# Mutating a minibinder against a DUF7888 protein

The starting design was an 83-residue minibinder with three helices and two strands. It had no reliably predicted seat on its target, a DUF7888 domain-containing protein from Pseudozyma flocculosa. All structures and effects on binding described here were computed, not measured.

Target sequence: MKFFSASSLAIAFAVTGMANAAAVPAQADGNTLVAARADGNTLENFAAIPDQADDHTLESRAAGAVAGVAAKYIIKQVGNAAVAEAIAQAFKTLGGLGQWNSARERFTKNTVAAMWARRPRNARAAVCYNMAYRVSRPSQMTPVTSVEFRLGNLNTDYDCFYMWGPDNHFNSQGDGGYINLATITQGNCSFDKKTSDIYCA

Starting binder sequence: MEEMTKNELAEAFMDFIGEKAGDIGEVSLKPSKNGDLKMEARLKSPEAKKKFKKLFVEFLVENFGKDSFDKEDVKEYLKEVIK

Each candidate was made from, and compared with, the best design so far, called the parent.

## 1. E3K+N7D+Y77F

The first candidate changed binder Glu3 in a loop, Asn7 in the first helix and Tyr77 in the third, none with known target partners. Basically, the three mutations pushed predicted binding downward. The candidate had no dependable placement either, so contacts could not explain the loss, and the starting design remained the parent.

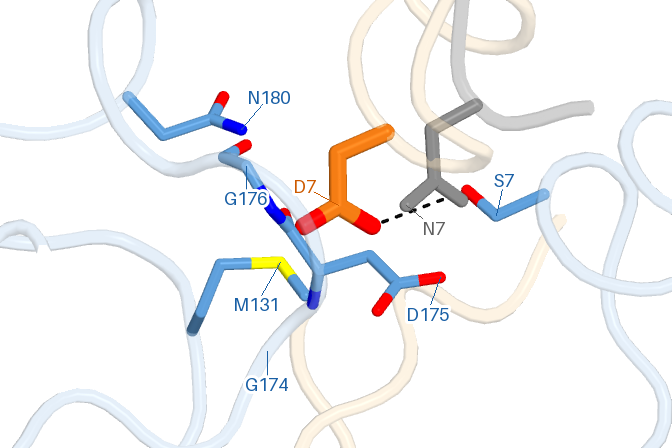
N7D, with the old side chain in gray, the new one in orange and target residues, including Met131, Asp175 and Asn180, in blue. Dashes in these pictures mark polar contacts in a single prediction; the description keeps to bonds found in a majority of the models.

## 2. L9F

Binder Leu9, in the first helix and without established contacts, became a larger, aromatic phenylalanine. Scoring L9F suggested poorer binding to the target. The complex stayed uncertain, so the ring's surroundings could not be judged.

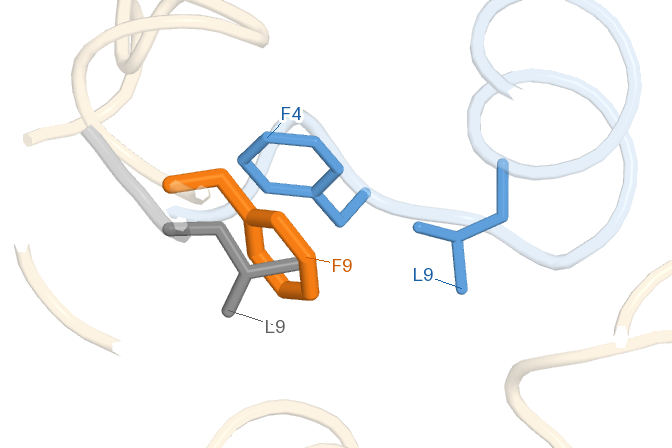
L9F with target Phe4 and Leu9.

## 3. E3K

The charge reversal at binder Glu3, whose partners were unknown, was next made alone. In this model, E3K appeared to leave the binder worse at binding the target. No trustworthy interface showed why, but the lysine was evidently unfavorable even without its earlier companions.

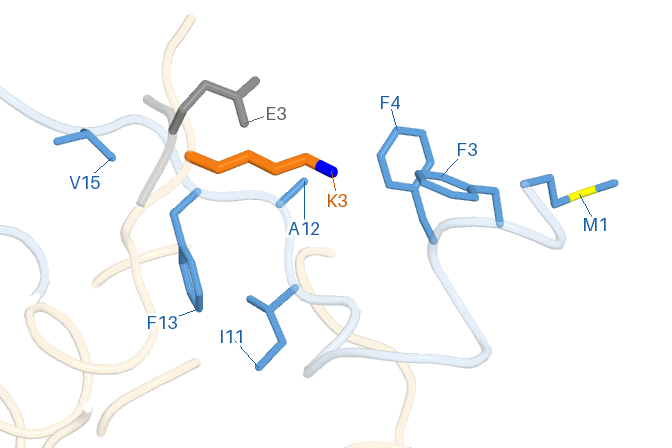
E3K with target residues including Met1, Phe3, Phe4 and Phe13.

## 4. P31D

Binder Pro31, in the first strand and with no assignable contacts, became aspartate. The mutation drove predicted binding down, and the binder again lacked a clear position. Trading a rigid, nonpolar ring for a charge may have cost shape or packing.

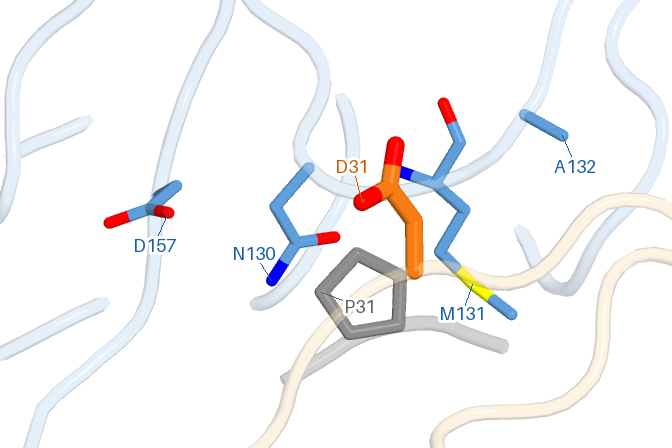
P31D with target Asn130, Met131, Ala132 and Asp157.

## 5. G35L

Leucine replaced binder Gly35, a loop residue with no defined target neighbors. Evaluation of G35L pointed to poorer predicted binding. The placement remained doubtful, but glycine permits backbone angles that other residues resist, and the loop may have needed that freedom.

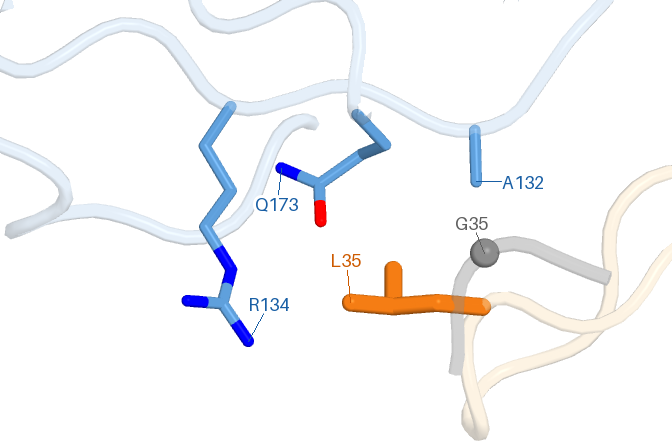
G35L with target Ala132, Arg134 and Gln173, the parent superimposed on the candidate's pose.

## 6. N7H+K33I+F64M

This candidate altered binder Asn7 in the first helix, Lys33 in the first strand and Phe64 in the second helix, all without known contacts. In this model, the set appeared to leave the binder no better or worse at binding the target. No convincing interface emerged, and the mutations, whether individually neutral or mutually offsetting, were not kept.

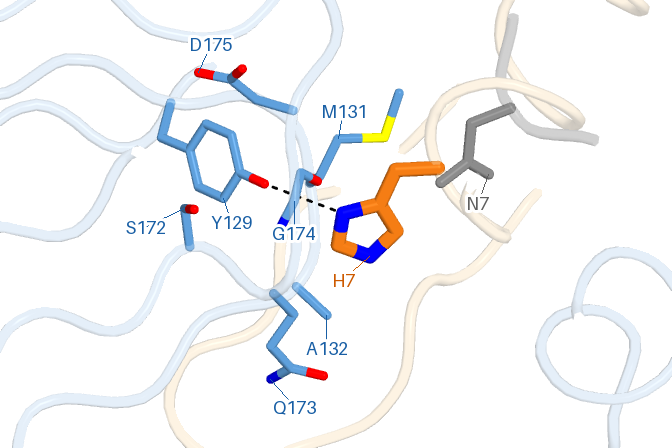
N7H with target residues including Tyr129, Met131 and Gln173.

## 7. S68W

Binder Ser68, a small loop residue with no identified partner, became tryptophan. Basically, S68W pushed modelled binding downward. A large ring can anchor an interface when a pocket receives it, but no reliable docking appeared and the cause of the loss stayed open.

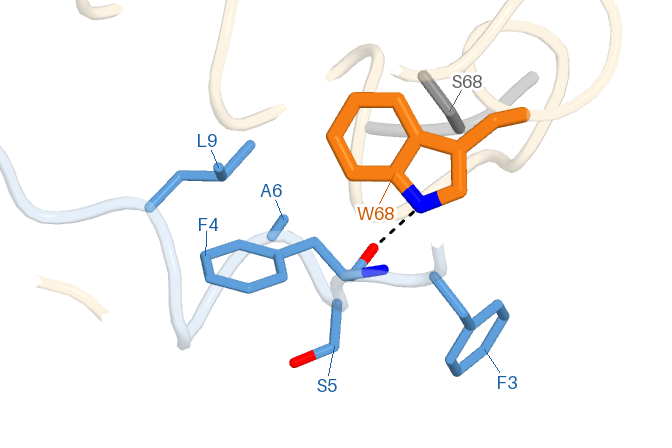
S68W with target residues including Phe3, Phe4 and Ser5.

## 8. G25N

Asparagine added a polar side chain at binder Gly25, a first-strand position whose contacts were undetermined. The calculation suggested poorer binding to the target. Reduced backbone freedom was a possible cause, though the complex was too uncertain to confirm it.

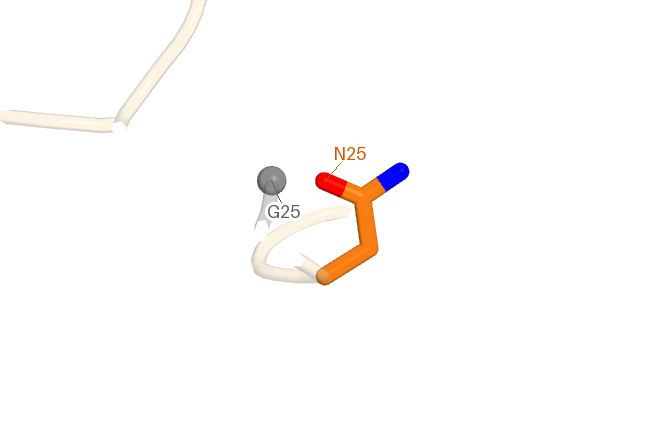
G25N, the parent overlaid on the candidate's pose, with no target residue near enough to draw.

## 9. T5H

Binder Thr5, in the loop before the first helix and lacking defined contacts, became histidine. In this model, T5H appeared to weaken binding, with the binder's position still unresolved. Threonine often caps the start of a helix, a role histidine might have filled less well.

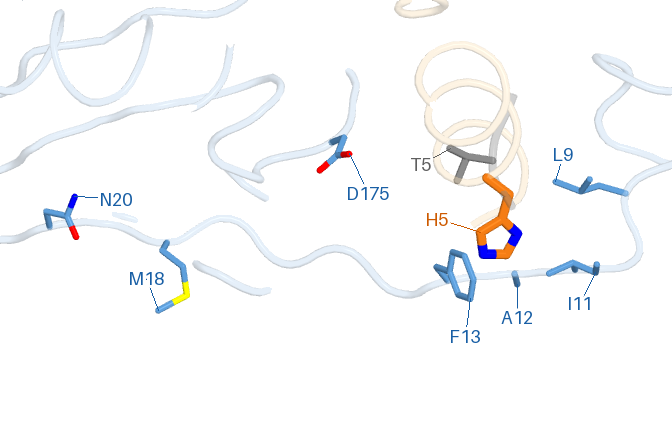
T5H with target residues including Leu9, Phe13 and Met18.

## 10. E8Y+V27T+F56I

Three binder residues without established partners changed together: Glu8 in the first helix, Val27 in the first strand and Phe56 in the second helix. The combination sent predicted binding downward. With no credible interface and no mutation tested alone, blame could not be assigned.

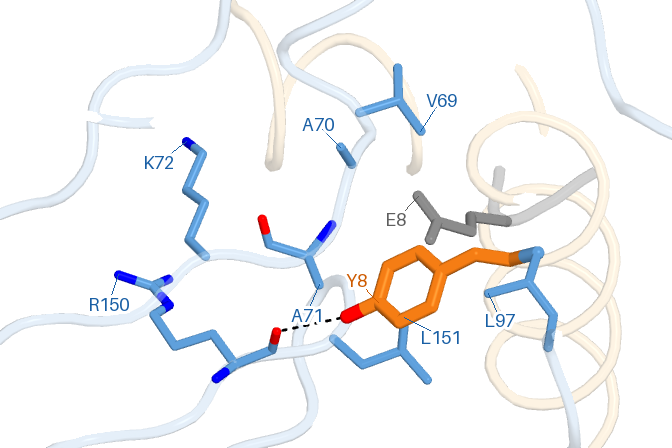
E8Y with target residues including Val69, Lys72 and Arg150, the parent superimposed on the candidate's pose.

## 11. E3K+E11Q+Y77F

E3K and Y77F returned, joined by removal of the charge on binder Glu11 in the first helix; the old residues' contacts were all unknown. Scoring this set suggested poorer binding to the target, and its placement was unreliable. E3K had been unfavorable alone, so the result said little about the other two mutations.

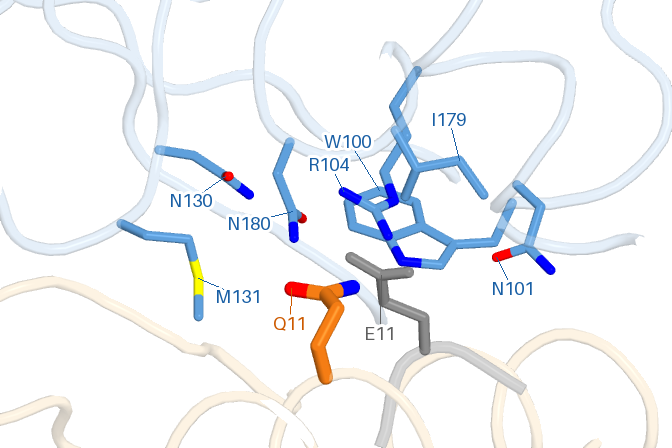
E11Q with target residues including Asn101, Arg104 and Asn180.

## 12. K6E+E19D+V27I

In the binder's first helix, Lys6 reversed its charge and Glu19 lost a methylene group, while Val27 in the first strand gained one. None had a defined partner beforehand. In this model, the mutations appeared to leave the binder far better at binding the target, and the candidate became the parent.

The binder now had a definite seat. Its Ile27 formed backbone-to-backbone hydrogen bonds with target Asn153 and Asn155 and rested against Asn153 and Leu154. Binder Asp19 lay against target Val69, whereas Glu6 made no consistent contact.

Isoleucine favors extended backbones and offers more nonpolar surface than valine, so it plausibly helped the binder's strand pair with the target's. The gain nevertheless belonged to the set, since no mutation was isolated.

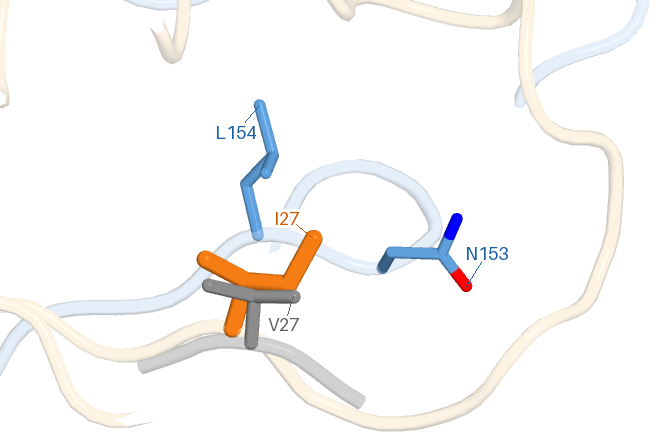
V27I with target Asn153 and Leu154.

## 13. G35Y

Tyrosine replaced binder Gly35, which in the new parent only brushed target Met131, Ala132 and Gln173. Basically, G35Y pushed predicted binding sharply downward, and the binder lost its well-defined placement. Leucine had also been unfavorable here, suggesting that the loop needed glycine's flexibility or had little room for bulk.

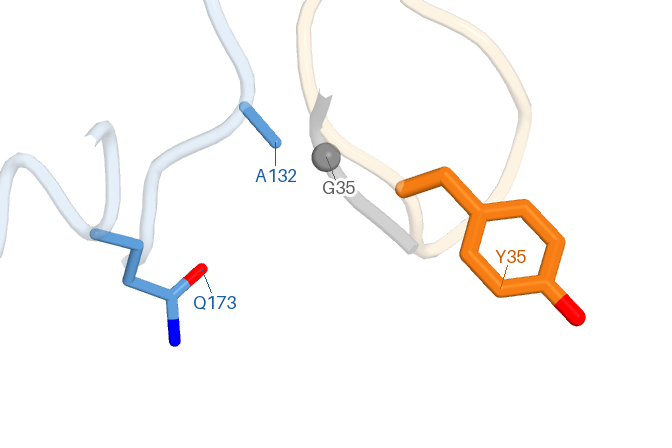
G35Y with target Ala132 and Gln173.

## 14. E6R+L9W+F64L

This candidate changed binder Glu6 and Leu9, neither in regular contact with the target, and Phe64, which grazed target Ala12 and Met18. Scoring the trio suggested much poorer binding. The complex became uncertain again. The charge reversal, the bulky tryptophan or the lost phenyl ring could each have contributed.

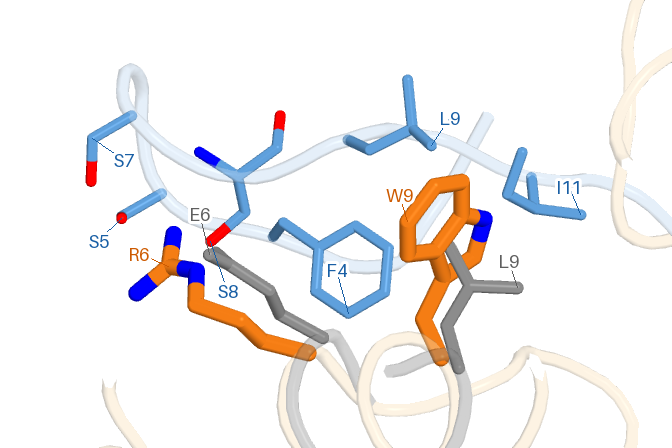
E6R+L9W with target residues including Phe4, Ser8 and Leu9, the candidate overlaid on the parent's pose.

## 15. L9F

L9F was tried again, now in a parent whose Leu9 had no persistent target contact. In this model, it appeared to leave the binder worse at binding the target, and it was discarded.

Binder Phe9 pressed against target Phe4 and Leu9, and the binder shifted. The new hydrophobic contact may have come at the expense of fit elsewhere. Every candidate with an aromatic residue at position 9 had fared worse, consistent with a preference for the smaller leucine.

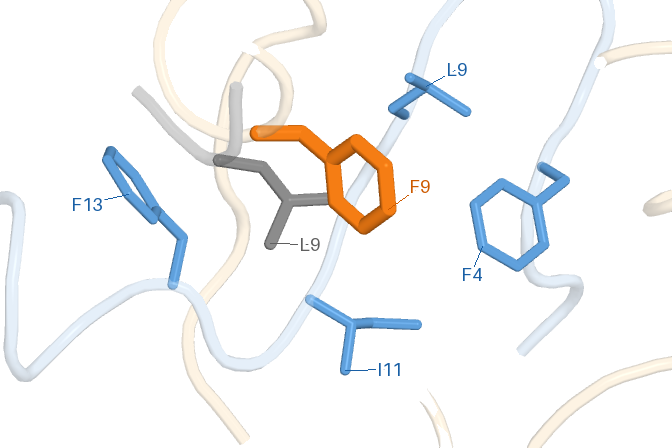
L9F with target Phe4, Leu9, Ile11 and Phe13.

## 16. A10I

Binder Ala10, in the first helix and without a steady target partner, became isoleucine. A10I moved predicted binding upward and was carried into the next parent.

Ile10 had no steady partner either, but the binder repositioned. Its Glu11 now lay against target Ile179, and its Gly25 backbone formed a hydrogen bond to target Asn153. The benefit therefore seemed indirect, perhaps arising from altered packing around the first helix.

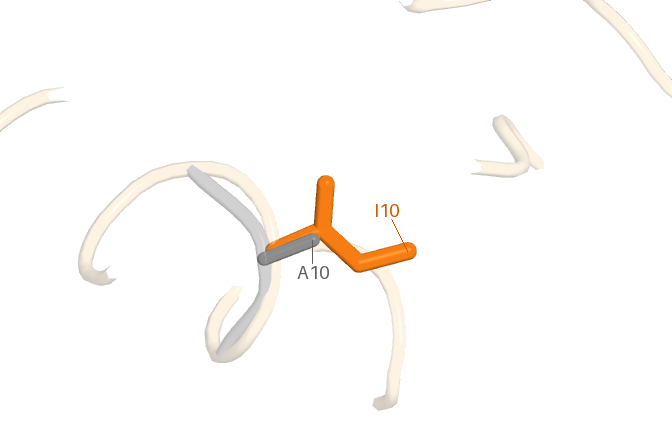
A10I, with no target residue close enough to be shown.

## 17. D36K

Binder Asp36, in the second strand and in glancing contact with target Met131, became lysine. Scoring D36K suggested better binding to the target, and the mutation was kept.

Lys36 likewise only skimmed Met131 and formed no salt bridge with the target. However, neighboring binder Gly35 gained a backbone-to-backbone hydrogen bond with target Gln173, and binder Leu9 and Ile10 settled against target Met1. Lysine may have adjusted the adjacent loop or eased repulsion from target Asp175, although its own contacts established neither explanation.

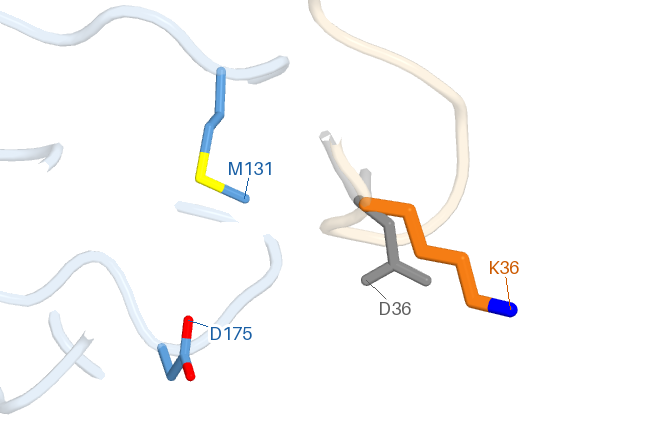
D36K with target Met131 and Asp175.

## The resulting design and the target's preferences

The best design was candidate 17, carrying K6E+A10I+E19D+V27I+D36K. Its predicted binding was far better than that of the start, and its interface was modelled with confidence.

Final binder sequence: MEEMTENELIEAFMDFIGDKAGDIGEISLKPSKNGKLKMEARLKSPEAKKKFKKLFVEFLVENFGKDSFDKEDVKEYLKEVIK

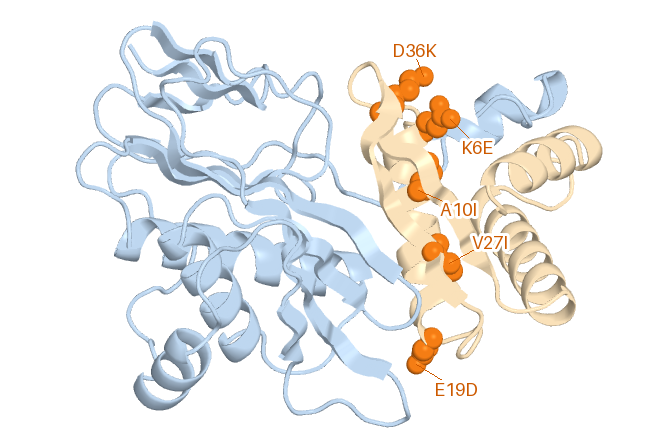
The whole final complex, with the target in pale blue, the binder in pale orange and side chains that differ from the start as orange spheres.

The predictions favored a binder strand paired with the target around Asn153 to Thr156. Binder Ile27 and Leu29 supplied backbone hydrogen bonds, with the branched, nonpolar Ile27 also covering target Leu154. The backbones of binder Gly22, Ile24 and Gly25 engaged target Asn153. Polar side chains completed this edge, as binder Glu26 formed a salt bridge with target Arg150 and binder Ser28 hydrogen-bonded to target Asn155. Farther along, nonpolar binder Pro31 and Leu37 met target Met131, while the Gly35 backbone reached target Gln173.

They also favored acidic and nonpolar residues together on the first helix. Binder Glu11 paired with target Arg104 and hydrogen-bonded to Asn180, binder Asp15 bonded to target Asn101 and the Trp100 backbone, and binder Met14 lay against target Trp100 and Leu154.

The target's hydrophobic N-terminal segment took a largely nonpolar cover. Binder Phe56, Leu60, Phe64, Phe69, Val74 and Tyr77 gathered around target Phe3 and Phe4, with backbone bonds from binder Ser68 and Asp70 to target Ser5 and Phe3, respectively. Binder Glu6, Leu9 and Ile10 met target Met1, and binder Glu3 met target Phe13. Most interface positions were never mutated alone, so their roles were inferred from the modelled structure.

Overall, the predictions favored keeping binder Glu6, Asp19 and Ile27 as a set, with isoleucine at 10 and lysine at 36. They argued most consistently against bulk at 35 and aromatic rings at 9, and, in the uncertainly placed starting design, against E3K, T5H, G25N, P31D and S68W.